Side-chain replacements in a nanobody directed at a bacterial cystatin

The starting design was a nanobody modelled against one sheet face, and the adjoining loops, of proteinase inhibitor I25 cystatin from Cellulomonadaceae. All structures were computed, and every effect on binding was judged from a model of the interface, without any measurement.

Target sequence: MHLTAQVRHAADVDRVAALLADERFVAEKVGSTGALQQQVDVVGTSDEAFTVTTRRQMPTTAVPPQFRSLLGSTLEVRQVEAWEPPAPGERRGTVVVEITGAPVRLTGTMRLVQEDDGTTTQEYDGELKASVPLFAAAVEQATAGAIREAIRVEEQTAAAWLRR

Starting nanobody, numbered sequentially along the chain: QVQLQESGGGLVQPGGSLRLSCAASGSISDLIIAGWYRQDPGKGRELVALIFSSGRTNYAGSVKGRFTISRDNAKNTVYLEMSSLKPEDTAVYYCNALYLGPDFRFGEFWGQGTQVTVSS

Computed backbone of the complex, before any changes:
């Protein structure tokens, strides 16, 4: 399943990248998605290449009932963001999300694009795959909804941080 | 399950060249990011070079223009081509990579290191 999403940040690309590389921001963002437990690891700095690795335990209460019995009460989500060095007016990255036990995987690219008005557009473009016989399309669609909600939470969290 | 094996280190004179290899074995599907780090005795590991799944690269300032990172996806191998070697390049060189597994999992792996010595 192909997935695209966009978020607008009221800051320039370099400030947005610094936010994305901040362990405290990442921890708050993950917590705001409803994570019961989390681990966050950031390697590198926003003025160079950096990686953000997260692991979180999520409640299955938002999962459709027909899949919930296969997953139990929680599921583990692992994520990596690998951000390339700065380029003029942009940053590029790779994102991978893995949902243990489903199994479901998102692989894709991210971009930060400097806009003329001083804001930044963060773009996601990826492929969502489920390896579940007979249920792949339905699992992918439900997972896409959850991913879009998590991106909306990131936008709200970032807006609060950028006002600090 | 994934193992990284470095090779190609050794003793070389100043101005010489070496090619390091980092071969990945085990059940892997795709590379996310790979790199080379180096460590002097009694110091922390220093980033040397990175390569992304896009093919884009990043280099430490001290090696830019002299070192080239590349990969061969068919062999699951990452290379560091080192030229114009200097005594200050003497270190243990470590490969690091994040790979996708065929089971929809990813993992970070380190090699055990290969010694590079630049001395006349």
């Amino acid at each position: 399943m192909h997935l695209t999403a966009q978020v607008r940040h009221a800051a320039d690309v370099d400030r947005v990248a610094a936010l994305l590389a901040d362990e405290r921001f990442v921890a708050e963002k993950v917590g705001s998605t409803g994570a019961l437990q989390q681990q966050v690891d950031v390697v590198g700095t926003s003025d160079e290449a950096f990686t953000v690795t997260t692991r979180r335990q999520m409640p299955t209460t938002a999962v459709p009932p027909q899949f919930r019995s296969l997953l139990g009460s929680t599921l583990e989500v692992r994520q990596v963001e690998a951000w390339e060095p700065p380029a003029p007016g942009e940053r590029r990255g790779t994102v991978v999300v893995e949902i243990t036990g489903a199994p479901v995987r998102l692989t894709g690219t991210m971009r930060l694009v400097q806009e003329d008005d001083g804001t930044t557009t963060q773009e996601y473009d990826g492929e969502l795959k489920a390896s579940v016989p007979l249920f792949a399309a339905a699992v992918e669609q439900a997972t896409a909804g959850a991913i879009r909600e998590a991106i909306r939470v990131e936008e709200q969290t970032a807006a609060a941080w950028l006002r600090r | 399950q994934v193992q990284l094996q470095e090779s190609g280190g050794g003793l070389v004179q100043p101005g010489g060249s070496l090619r390091l290899s980092c071969a990945a074995s085990g059940s892997i599907s795709d590379l996310i990011i790979a790199g080379w780090y180096r460590q002097d005795p009694g110091k922390g590991r220093e980033l040397v070079a990175l390569i992304f799944s896009s093919g884009r690269t990043n280099y430490a300032g001290s090696v830019k223009g002299r070192f080239t990172i590349s990969r061969d996806n068919a062999k699951n191998t990452v290379y560091l081509e080192m030229s114009s070697l200097k005594p200050e390049d003497t270190a243990v060189y470590y490969c690091n990579a994040l790979y996708l597994g065929p089971d929809f999992r990813f993992g970070e792996f380190w090699g055990q290191g290969t010694q590079v010595t630049v001395s006349s």

The binder's CDR2 lay against target Ala49 and the stretch from Ala82 to Pro85. Its CDR3 crossed the strands bearing target Arg78, Val80, Val96 and Arg105, while Ile32 of CDR1 rested on target Thr94 and Val96. Each trial tested one replacement against the baseline, the best design up to that point.

The first trial, P102S in CDR3, was predicted to be beneficial. Neither proline nor serine made steady contact with the target, so any advantage was probably indirect, perhaps through a less constrained loop backbone. Ser102 entered the baseline.

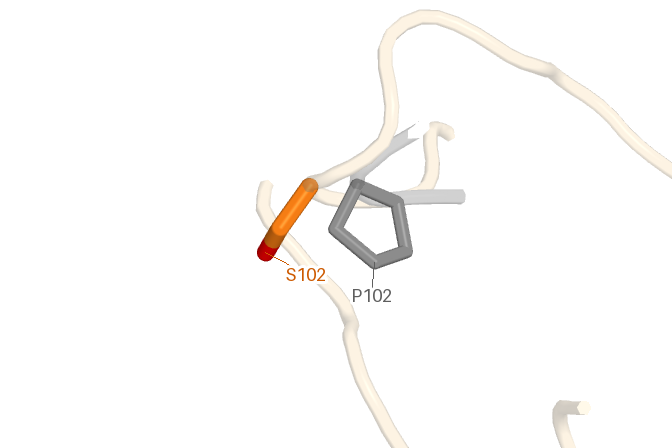
P102S, with no target residue near enough to draw; throughout the close-ups, old side chains are gray, new ones orange and target residues blue. Throughout, dashed lines are the polar contacts of just the one model drawn; some don't hold up in repeat predictions, and the text doesn't count them.

L31I, in CDR1, was predicted to be deleterious and was discarded. Neither isomer engaged the target consistently, and the contacts left the result unexplained.

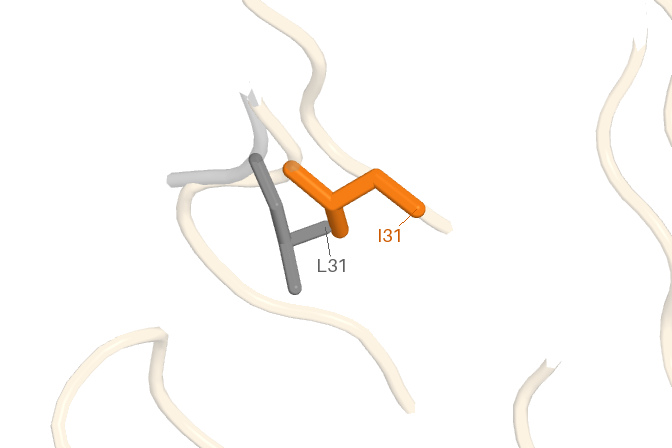
L31I, with no target residue within drawing range.

For F106Q in CDR3, the prediction was strongly deleterious. Phe106 had packed against target Arg78, Gln79, Val80, Val96 and Glu98, with a backbone hydrogen bond to Arg78. With glutamine, the model could not place the nanobody reliably. A polar amide was presumably a poor substitute for a ring covering two valines, and phenylalanine stayed.

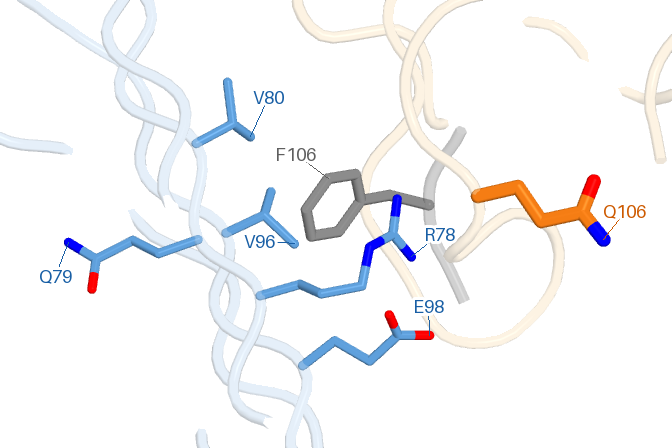
F106Q, overlaid on the earlier pose, with target Arg78, Gln79, Val80, Val96 and Glu98.

R56W, in CDR2, was predicted to be highly deleterious. The arginine had formed a salt bridge with target Glu84 and hydrogen bonds to the backbone of Pro85 and Pro86, whereas the variant had no dependable binding mode. A rigid, uncharged indole probably could not reach these acceptors, and it was rejected.

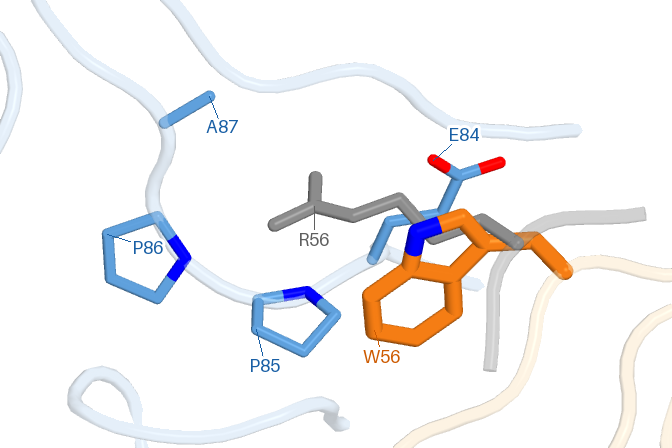
R56W beside target Glu84, Pro85, Pro86 and Ala87.

L50W, also in CDR2, was predicted to be strongly beneficial. Leucine had only grazed target Ala49, but tryptophan lay against Val43, Ala49, Phe50 and Thr51, suggesting that it covered a largely nonpolar patch beyond leucine's reach. Binder Asn58 also traded a hydrogen bond with target Glu48 for one with the Ala49 backbone, and binder Phe104 and Phe106 gained contacts with target Pro103 and Val97, respectively. Trp50 was carried forward.

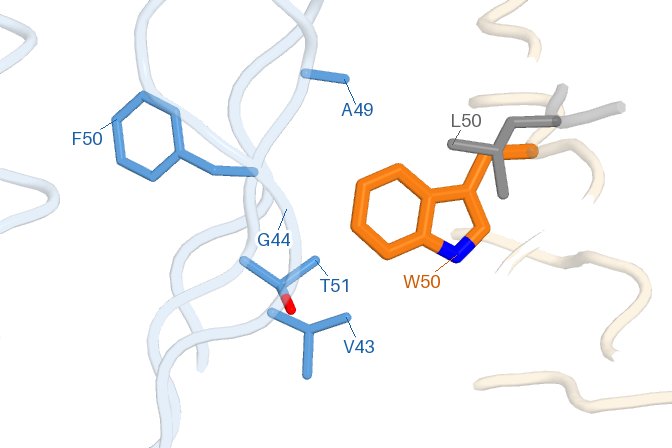
L50W with target Val43, Gly44, Ala49, Phe50 and Thr51.

The prediction for S53G in CDR2 was neutral. Serine had merely brushed target Thr94, so little was lost when glycine made no lasting contact. The baseline kept serine.

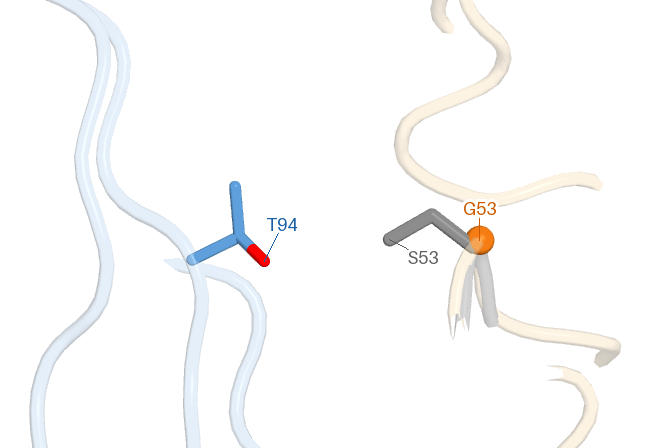
S53G near target Thr94.

R105Y, in CDR3, was predicted to be deleterious and was not kept. The binder's arginine had skimmed target residues Glu98 to Ala102 and the target's own Arg105. Tyrosine formed a backbone hydrogen bond to that target arginine, but binder Phe106 lost its contact with target Val97. Removing a positive charge near Glu98 may also have mattered.

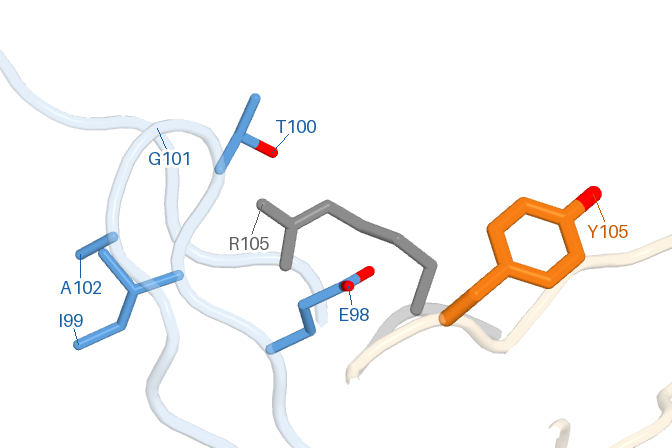
R105Y alongside target Glu98 to Ala102.

A strongly deleterious effect was predicted for S54Q in CDR2. Serine had hydrogen-bonded to target Glu84, which glutamine scarcely reached. Although also a donor, glutamine was probably too long for the spacing, and Ser54 remained.

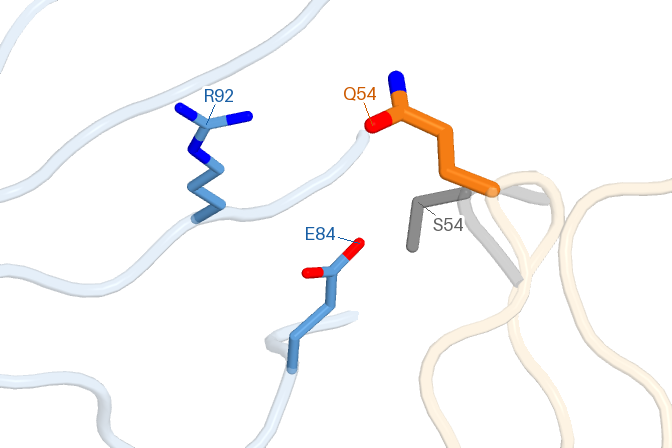
S54Q with target Glu84 and Arg92.

F52I, in the same loop, was predicted to be severely deleterious. The phenyl ring had rested on target Ala49, Ala82, Trp83 and Glu84, and without it the model settled on no convincing arrangement. Hydrophobicity alone seemed insufficient, as a branched chain lacks the broad face of a ring. Phe52 was retained.

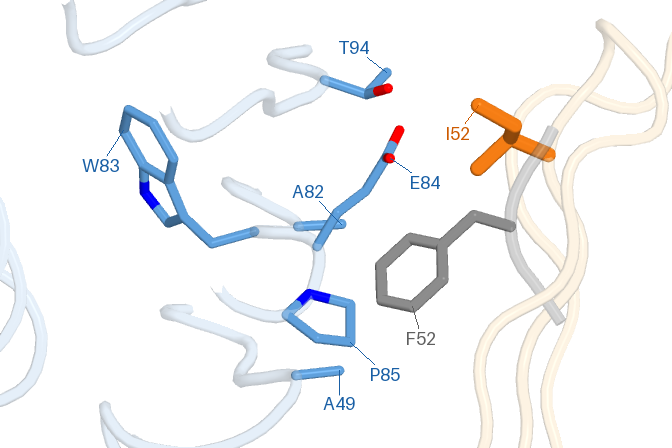
F52I among target Ala49, Ala82, Trp83, Glu84, Pro85 and Thr94.

N58R, further along CDR2, was predicted to be highly deleterious and was dropped. Arginine still packed against target Ala49 and Pro85 and added a salt bridge to Glu48, but gave up asparagine's hydrogen bond to the Ala49 backbone. Binder Arg56 also lost its bond to target Pro86, and binder Phe106 its contact with target Val97. The long side chain may have disturbed the wider fit by more than an exposed ion pair could repay.

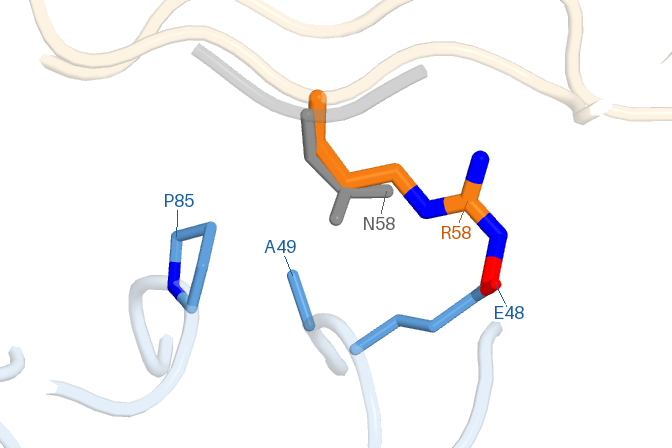
N58R with target Glu48, Ala49 and Pro85.

R56N was predicted to be neutral, leaving the baseline unchanged. In this baseline, arginine packed against target Glu84 and Pro85 and bonded to the backbone of Pro85 and Pro86. Asparagine instead hydrogen-bonded to Glu84, which suggested that a neutral donor could serve.

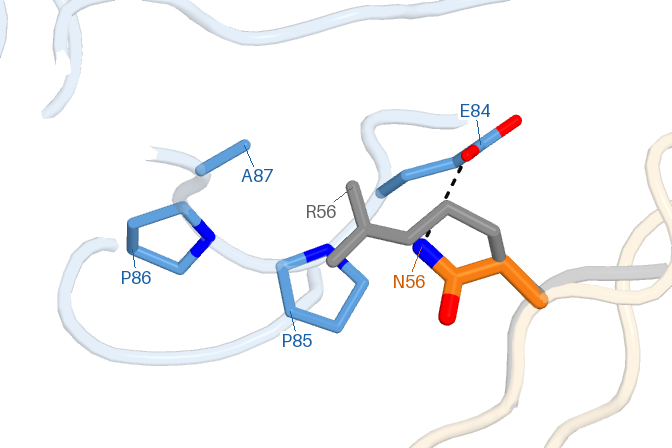
R56N near target Glu84 to Ala87.

At the same position, R56L was predicted to be deleterious and was set aside. Leucine preserved the packing against target Glu84 and Pro85 but made no hydrogen bonds. Together with the asparagine and tryptophan variants, this pointed to a preference for a polar donor able to fit against the loop.

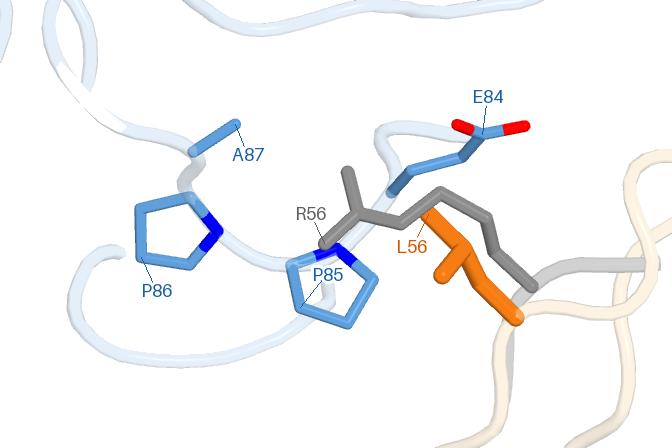
R56L near target Glu84 to Ala87.

For R105T, the prediction was deleterious, and arginine stayed. Threonine exchanged the arginine's glancing contacts for packing on target Glu98 and a backbone hydrogen bond to target Arg105, while binder Phe104 lost contact with that same arginine. As with tyrosine, the missing charge was a possible cause.

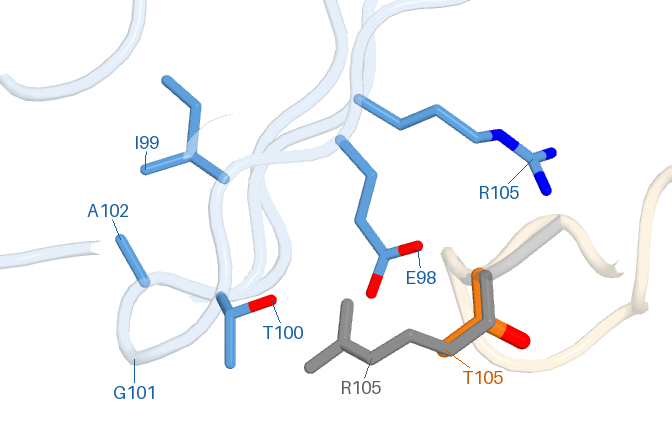
R105T with target Glu98 to Ala102 and target Arg105.

G101L, in CDR3, was predicted to be beneficial and joined the baseline. Both residues made the same backbone hydrogen bond to target Arg105, so the contacts did not account for the gain. Leucine may have restricted the loop to a favorable shape.

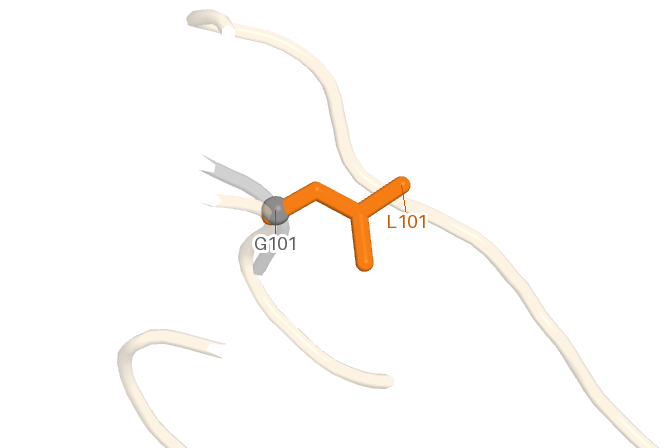
G101L, with no target residue close enough to be shown.

The reversion W50L was predicted to be deleterious. Packing across target Val43, Ala49, Phe50 and Thr51 shrank to a marginal contact with Ala49. Binder Asn58 lost its bond to the Ala49 backbone, and framework Lys64 its salt bridge with target Glu48, although binder Leu100 gained contact with target Val96. The indole thus appeared to support neighboring interactions as well as its own, and it was kept.

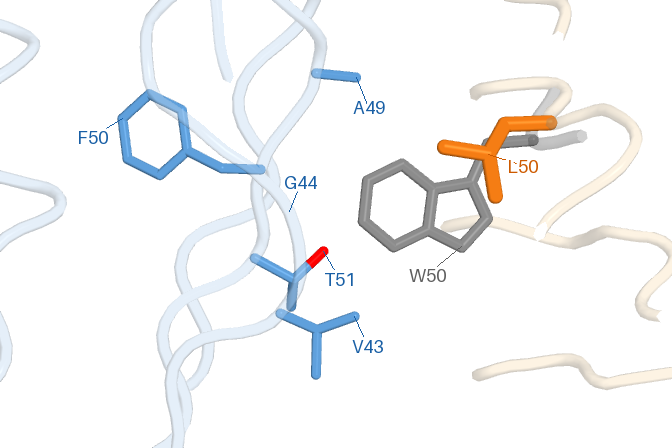
W50L with target Val43, Gly44, Ala49, Phe50 and Thr51.

F104E, in CDR3, was predicted to be neutral and was not adopted. Phenylalanine had packed against target Lys129 and Ser131; glutamate still lay against Lys129 and formed salt bridges with it and target Arg105, while binder Phe106 lost contact with target Gln79. Ion pairing and aromatic packing seemed roughly interchangeable at this basic patch.

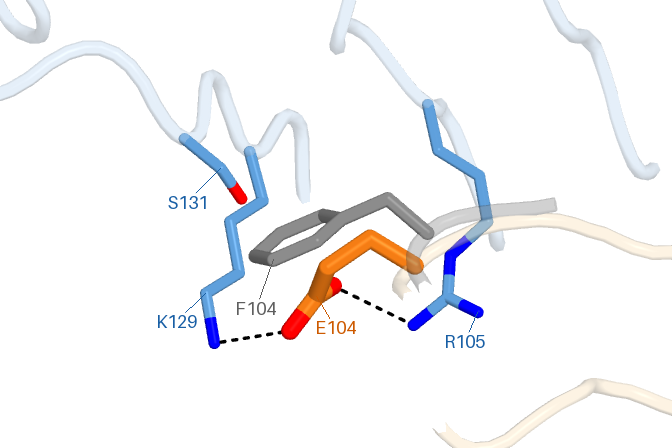
F104E with target Arg105, Lys129 and Ser131.

A neutral effect was predicted for N58H, so asparagine remained. Histidine packed against target Glu48 and Ala49, without the Pro85 contact or the bond to the Ala49 backbone, and binder Lys64 lost its salt bridge to Glu48. That hydrogen bond therefore appeared dispensable, leaving length or charge as the likelier problem with arginine.

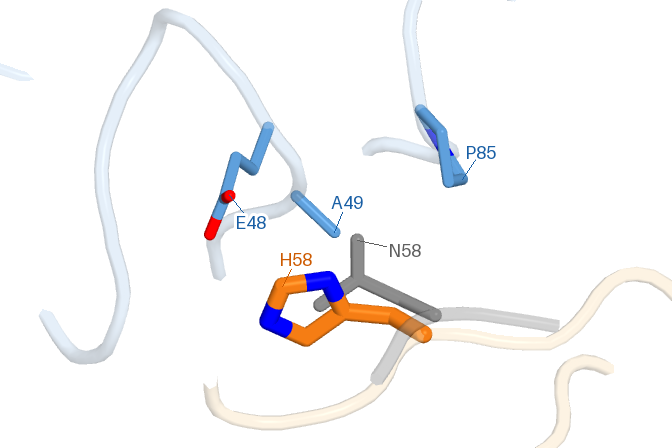
N58H with target Glu48, Ala49 and Pro85.

R105K was predicted to be neutral and did not displace the baseline. Lysine kept the backbone hydrogen bond to target Arg105 that the binder's arginine now made, but not its packing on Glu98. Since tyrosine and threonine had also made this bond, the tolerance of lysine suggested a preference for a long, positively charged side chain, although no salt bridge was seen.

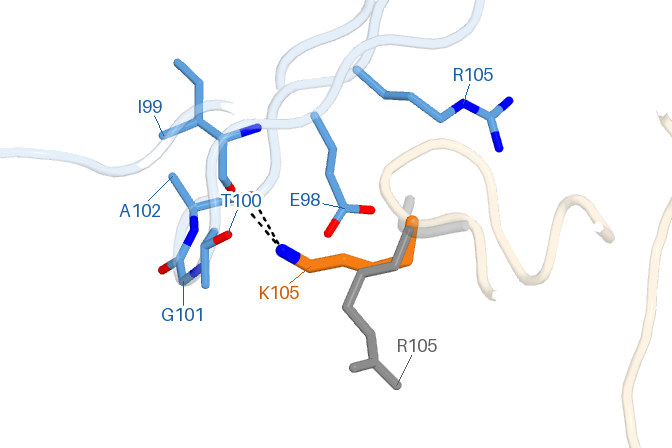
R105K with target Glu98 to Ala102 and target Arg105.

The best design overall was L50W/G101L/P102S, which had a confidently modelled interface and was predicted to be a large improvement on the start.

Final sequence: QVQLQESGGGLVQPGGSLRLSCAASGSISDLIIAGWYRQDPGKGRELVAWIFSSGRTNYAGSVKGRFTISRDNAKNTVYLEMSSLKPEDTAVYYCNALYLLSDFRFGEFWGQGTQVTVSS

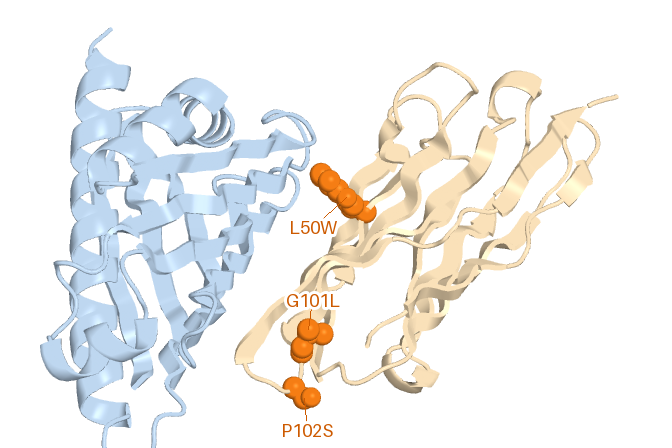
The final complex, with the target pale blue, the binder pale orange and side chains that differ from the start shown as orange spheres.

For this target, the predictions favored an interface carried by three aromatic binder residues: Trp50 on the patch from target Val43 to Thr51, Phe52 over Ala82 to Glu84, and Phe106 across Val80 and Val96. Around target Glu84, they favored a short hydrogen-bond donor at binder position 54 and arginine or asparagine at 56. Position 58 accepted asparagine or histidine, 104 accepted phenylalanine or glutamate, and 105 did best with arginine or lysine. Leu101 and Ser102 were preferred, apparently for indirect reasons. The predictions argued against smaller, nonaromatic residues at the three anchors, glutamine at 54, hydrophobic residues at 56, arginine at 58, uncharged residues at 105 and isoleucine at 31. New salt bridges did not in themselves improve predicted binding; the largest gain came from covering more of the target's nonpolar surface.